# Shaping a Minibinder for a Sulfobacillus Cytotoxin

An exposed strand poses a double chemical problem: a binder must satisfy its backbone hydrogen bonds while accommodating the greasy and charged side chains around it. The site on the cytotoxin from Sulfobacillus thermosulfidooxidans presented this problem to a 64-residue minibinder. All structures and binding outcomes here were computed, and none was measured.

Target sequence: MLIVNDKPIIRSKRFDRMYQRLPAVAQAAIDRAIHLHFCRRIPTRAAPLQTHAGLWELRAGPWRVTFKPMPDGIILRACGPHDRTLARP

Starting binder: SPPLEEVIVGNYYETKSGRIGILLETSAKVSDNDEALEKAFKKQAKKFKKFKKKHGLTDEDLEQ

Modelled complex:
């Protein structure tokens, strides 16, 4: 069974560059977290950022993804280690 | 006017084997504002709908 989220996802260039520099284990964890949250709609590991209105963090083990939800999709903004990612979400 | 930002647009999927990937991945230059981003989302949704029709896929075929 193939599970597909009909809502598109936009990756910013910043997100893509940060993602590509991460080790494979981090990339796999981030992919899994994105899939579980957005495709399976299991809303247990995401929270709004208190310091940035409209931005959210998604937990992927020791890694984080920041994103902006929008009516017809989501924008992935940054990813990586907790402190680096949340310093400039 | 806000500067154009290069972005990657796509739809996430999971196979029966548990592989996670991105369908219909493409680059686009989009202004970093809500109206331009929503247009990009709607364009991608139309692209995905055409992809499903072209390959004879239904929502049931894609859900696993």
């Amino acid at each position: 069974m193939l599970i597909v989220n009909d809502k598109p996802i936009i990756r910013s260039k910043r997100f893509d560059r940060m993602y590509q520099r991460l080790p494979a284990v981090a990339q796999a964890a981030i992919d899994r977290a994105i899939h579980l949250h957005f495709c399976r709609r299991i809303p247990t590991r995401a929270a709004p950022l208190q310091t940035h209105a409209g931005l959210w963090e998604l937990r992927a083990g020791p890694w984080r993804v920041t994103f902006k939800p929008m009516p017809d999709g989501i924008i992935l903004r940054a990813c990586g280690p907790h402190d680096r990612t949340l310093a400039r979400p | 006017s806000p500067p154009l930002e290069e972005v990657i647009v796509g739809n996430y999927y999971e196979t029966k084997s548990g592989r996670i990937g991105i369908l219909l991945e493409t680059s686009a230059k989009v202004s970093d504002n809500d109206e331009a981003l929503e247009k990009a989302f709607k364009k991608q949704a139309k692209k995905f709908k055409k992809f499903k029709k072209k390959h004879g896929l239904t929502d049931e075929d894609l859900e696993q």

The binder's first strand paired with the backbone of target I3, N5, I9 and R11. Its second strand reached target D31 and H35, and its helix covered a patch including target P8, I10 and M70. Each trial modified the template, meaning the best design so far. Residues belong to the binder unless labelled as the target's.

## The loop and the helix face

In trial 1, K16->R had no appreciable effect on predicted binding. The loop lysine had rested against target M1, whereas arginine only grazed it. The substitution preserved the positive charge, and the diminished contact apparently mattered little. K16 stayed.

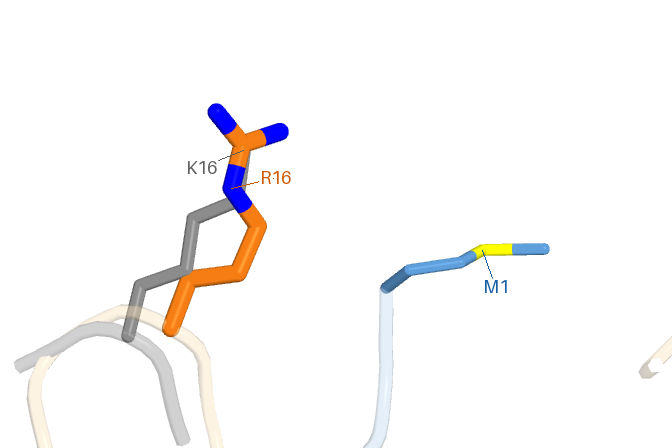
K16->R beside target M1, with the old side chain in gray, the new one in orange and the target in blue. Only one of the repeated predictions is pictured each time, with dashes for its possible hydrogen bonds; some don't hold up in repeat predictions, and the text doesn't count them.

The F41->M variant of trial 2 was expected to bind more weakly than the template. From the helix, F41 had nestled among target P8, I10, M70 and D72 through I75. The variant could not be placed reliably, but a flexible methionine may have paid more to settle into this largely nonpolar patch. F41 was retained.

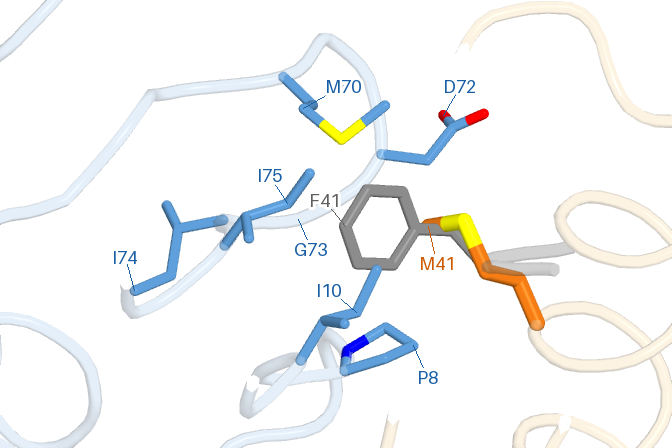
F41->M among target P8, I10, M70 and D72 through I75.

## The strands around target R11

For I8->E, in trial 3, the computation gave weaker binding. I8, on the first strand, had paired with the backbone of target R11 and packed against that residue. Glutamate might seem a natural partner for arginine, yet no dependable bound structure emerged. Its lower preference for strand geometry may have undermined the pairing, and the substitution was dropped.

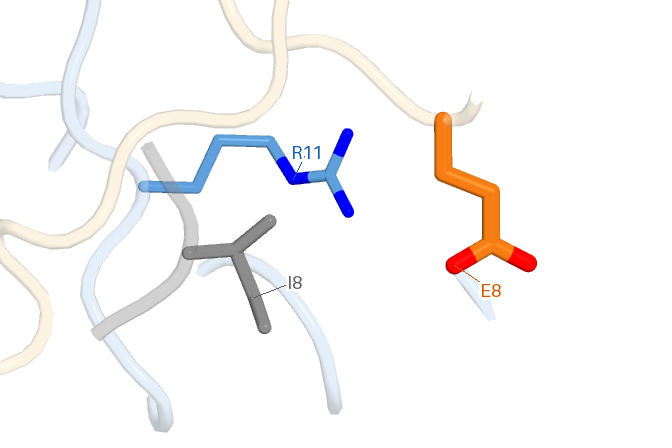
I8->E near target R11, with the variant laid onto the template's pose.

With E25->A, in trial 4, the binder was predicted to associate more readily than the template. The second-strand glutamate had formed a salt bridge with target R11, while alanine made no lasting target contact. Target R11 instead gained a hydrogen bond from Y12 and packing from I22, although packing by I8, K16 and L62 was lost. Removing the glutamate may have freed the arginine for a better arrangement. This variant became the template.

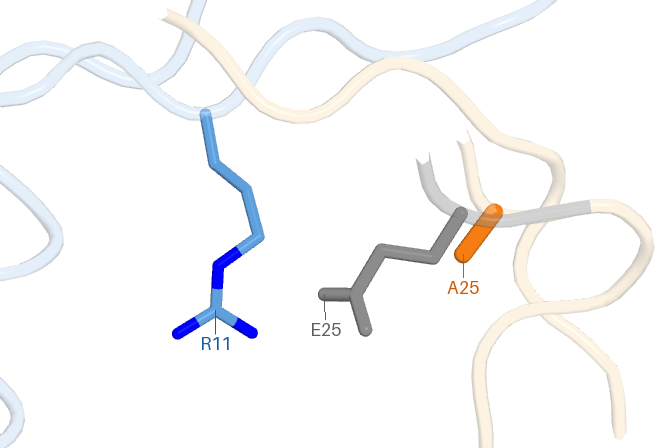
E25->A beside target R11.

Trial 5 combined N11->H, Y12->W and I20->R, a large predicted regression from the template. N11 had hydrogen-bonded to the backbone of target N5. Y12 had touched target I9 and I34 and bonded to target R11, while I20 had lain against target D31, R32 and H35. The variant's position was uncertain, and it was discarded. Losing the tyrosine hydroxyl or bringing a positive charge near target R32 could have hurt, but no single substitution could be blamed.

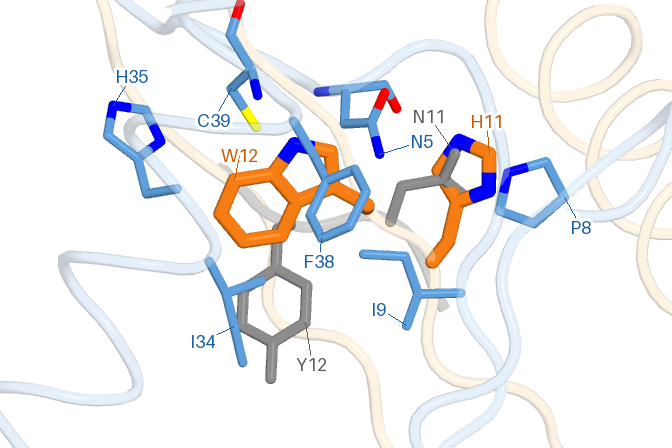
Y12->W and N11->H laid onto the template's pose, near target N5, P8, I9, I34 and H35.

## The helix against the target loop

In trial 6, the modelled affinity of the E38->W variant came out far behind the template's. On the helix, E38 had packed against target M70, P71 and D72 and hydrogen-bonded to the backbone of target D72, despite their like charges. Tryptophan yielded no trustworthy complex. It is much bulkier and cannot accept a hydrogen bond as a carboxylate does, and either difference could have been costly. E38 remained.

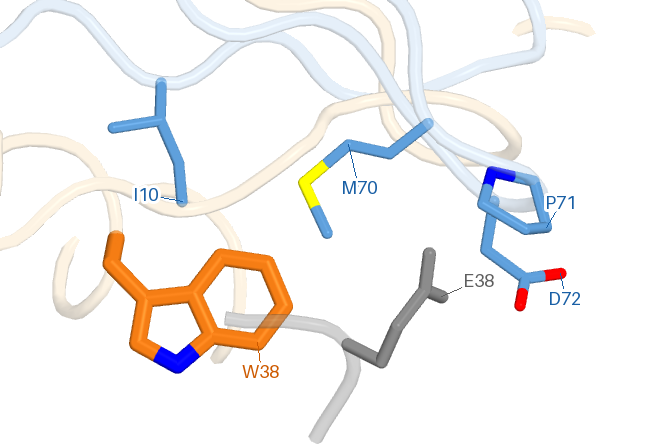
E38->W laid onto the template's pose, with target I10, M70, P71 and D72.

In trial 7, F41->L improved predicted binding. Leucine kept the ring's contacts except that with target I74. Nearby, A45 gained packing against target P8, while L37 and E38 lost theirs with target M70. Since methionine had fared worse, hydrophobicity alone seemed insufficient, and a compact, branched side chain may have seated the helix better. The new template carried L41 alongside A25.

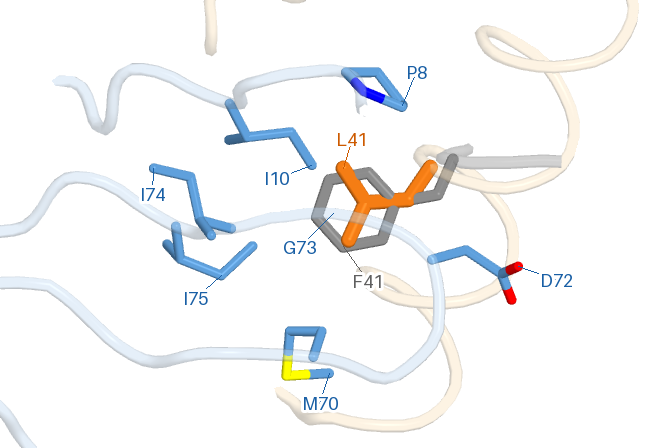
F41->L among target P8, I10, M70 and D72 through I75.

## The pairing strand and its neighbours

The E14->A variant of trial 8 was expected to bind on par with the template. E14, on the first strand, had formed a hydrogen bond with target H35 and a salt bridge with target R40. Alanine gave these up, but kept the backbone pairing with target I3 and packed against target H35 and C39. The polar contacts perhaps barely repaid the cost of stripping water from the carboxylate. The template was unchanged.

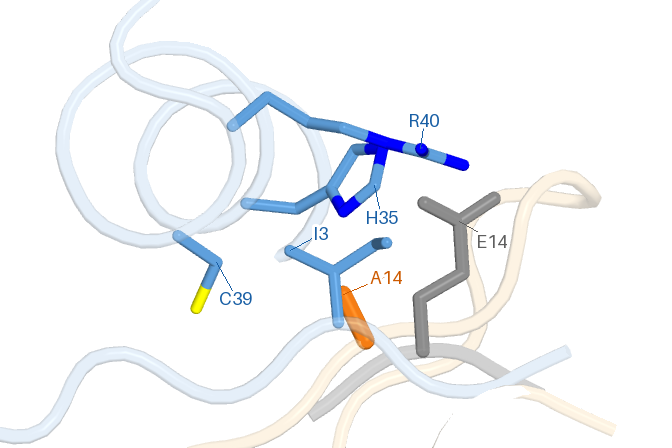
E14->A with target I3, H35, C39 and R40.

For I8->D, in trial 9, the computed result was far weaker binding. In the template, I8 both paired with and packed against target R11, whereas the variant had no well-defined placement and was set aside. Aspartate generally suits strands even less than glutamate, so both results at this position suggested that strand geometry outweighed any attraction to the arginine.

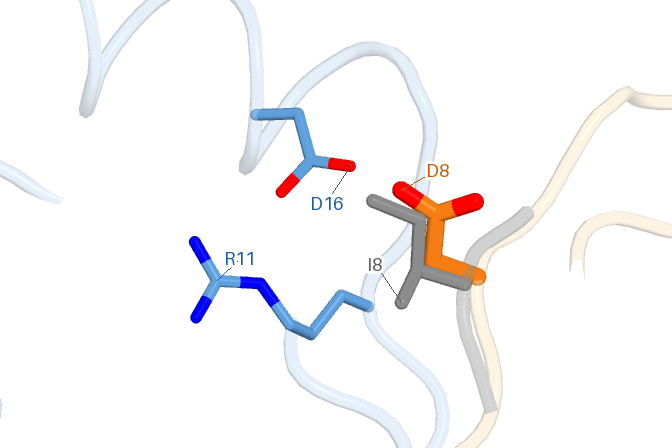
I8->D near target R11 and D16.

With A45->L, in trial 10, the binder was predicted to associate about as readily as the template. The larger helix side chain kept alanine's contact with target P8 and also reached target D72, but a salt bridge between K52 and target D6 disappeared. Gain and loss may have cancelled, and A45 stayed.

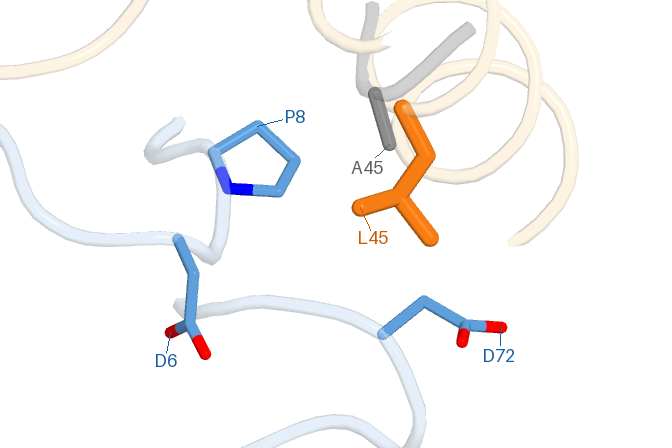
A45->L with target D6, P8 and D72.

Trial 11 combined G10->A, E14->L and I20->F, a large predicted improvement on the template. A10 preserved the backbone pairing with target I9. L14 preserved that with target I3 and exchanged glutamate's polar contacts for packing against target C39 and R40. F20, like isoleucine before it, lay against target D31, R32 and H35.

Elsewhere, target H35 gained packing from Y12 and a hydrogen bond with the G21 backbone, and V9 met target P8. N11 lost its bond to target N5, while Y13 and A45 parted from target V4 and P8, respectively. Alanine may have stiffened the strand while leucine and phenylalanine covered the target helix better, but their contributions were not separated. All three entered the template.

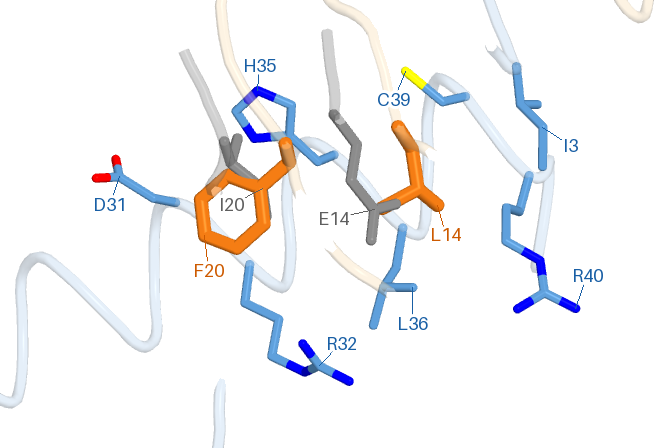
E14->L and I20->F with target I3, D31, R32, H35, C39 and R40.

In trial 12, the modelled affinity of the Y13->A variant fell behind the template's. Y13 had packed against target L2, whereas alanine merely brushed target I3, V4, H35 and C39. The bond from G21 to target H35 also vanished. New packing by Y12 on target R11 and L14 on target H35 apparently could not compensate, and Y13 was kept.

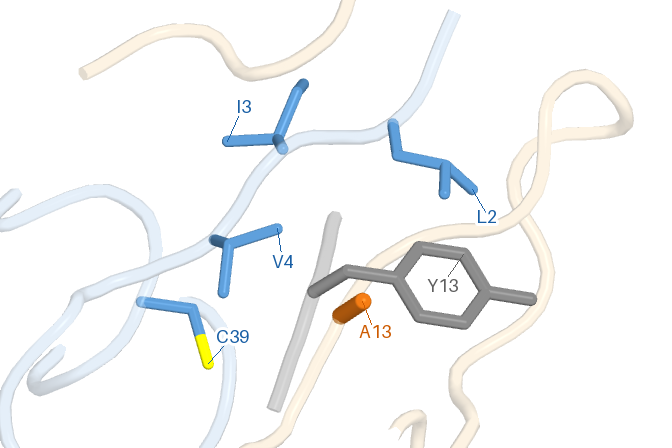
Y13->A with target L2, I3, V4 and C39.

In trial 13, L14->F weakened predicted binding. Phenylalanine still touched target C39 and R40, but the backbone pairing with target I3 was lost. So were the contacts of Y12 with target I34, G21 with target H35 and L23 with target L2. As glutamate, alanine and leucine had all allowed the pairing, the ring was probably too bulky. L14 remained.

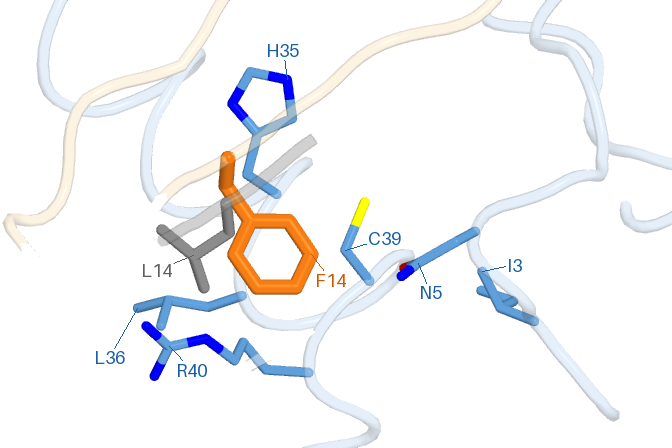
L14->F with target I3, N5, H35, L36, C39 and R40.

The E5->K variant of trial 14 was expected to bind far more weakly than the template. Early in the first strand, E5 had only skimmed target K13, and lysine found no steady partner. E6 gained packing and a salt bridge with target K13, and L14 met target H35, while Y12, F20 and G21 lost contacts with the target helix. Repulsion from target K13 was plausible, but the contacts did not explain so large an effect. E5 was retained.

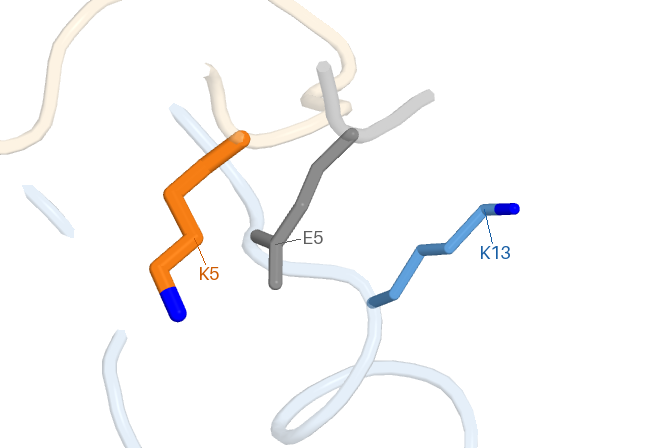
E5->K near target K13.

## The helix on either side of position 41

For F48->N, in trial 15, the computation gave much weaker binding. F48 had rested against target V4 and D6, and the variant could not be positioned with confidence. A small, polar asparagine probably failed to cover the valine, and it may also have destabilized the helix. F48 stayed.

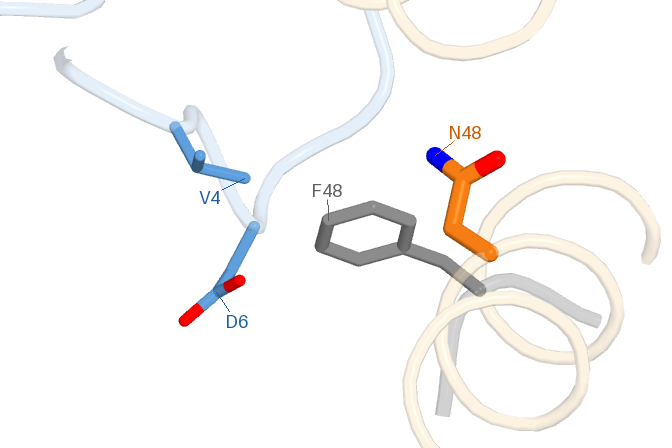
F48->N beside target V4 and D6.

In trial 16, the predicted affinity of the E38->L variant came out far behind the template's. E38 had still packed against target P71 and D72 and bonded to the latter's backbone. Leucine removed the like-charge pairing, yet gave no reliable complex and was not adopted. With both leucine and tryptophan disfavored, loss of the hydrogen bond seemed a likelier cause than bulk alone.

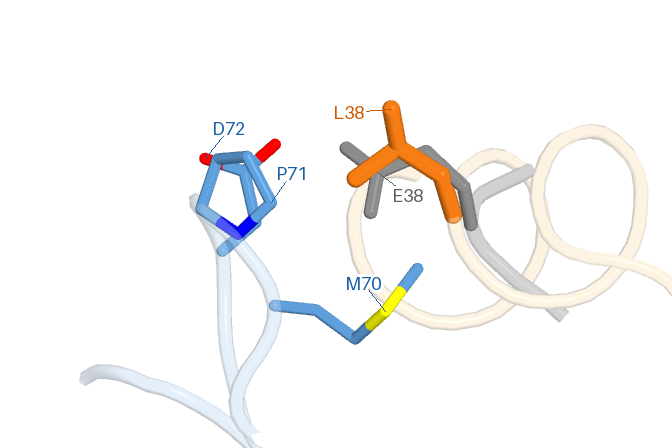
E38->L with target M70, P71 and D72.

## The whole interface

The best design was that of trial 11, carrying G10->A, E14->L, I20->F, E25->A and F41->L. It was predicted to bind far better than the starting binder, with a confidently modelled interface.

Final binder: SPPLEEVIVANYYLTKSGRFGILLATSAKVSDNDEALEKALKKQAKKFKKFKKKHGLTDEDLEQ

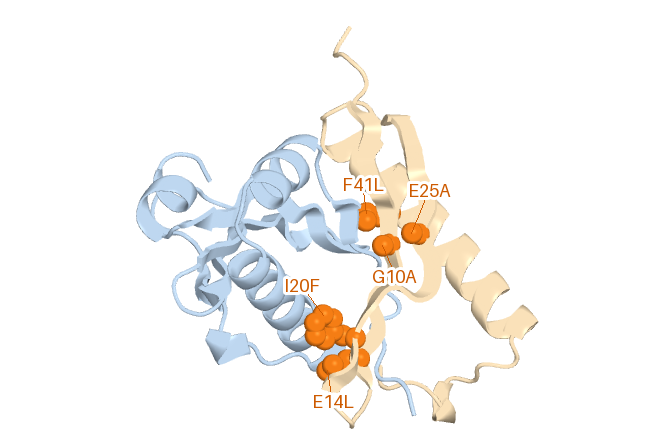
The final complex, with the target in pale blue, the binder in pale orange and side chains that differ from the start as orange spheres.

The predictions favored a first strand paired with target R11, I9 and I3 through positions 8, 10 and 14. They preferred strand-forming isoleucine to an acid at 8, tyrosine to alanine at 13, and glutamate to lysine at 5. A10, L14 and F20 were favored as a set, with Y12 retained between the target's strand and helix. Position 14 needed no charge but fared worse with phenylalanine, and a small alanine at 25 served better than a salt-bridging glutamate.

On the helix, the predictions favored hydrogen-bonding glutamate at 38, compact leucine at 41 and a large nonpolar ring at 48. They argued against hydrophobic replacements at 38, methionine at 41 and asparagine at 48. Overall, they rewarded intact backbone hydrogen bonding and well-fitted packing more consistently than the matching of opposite charges.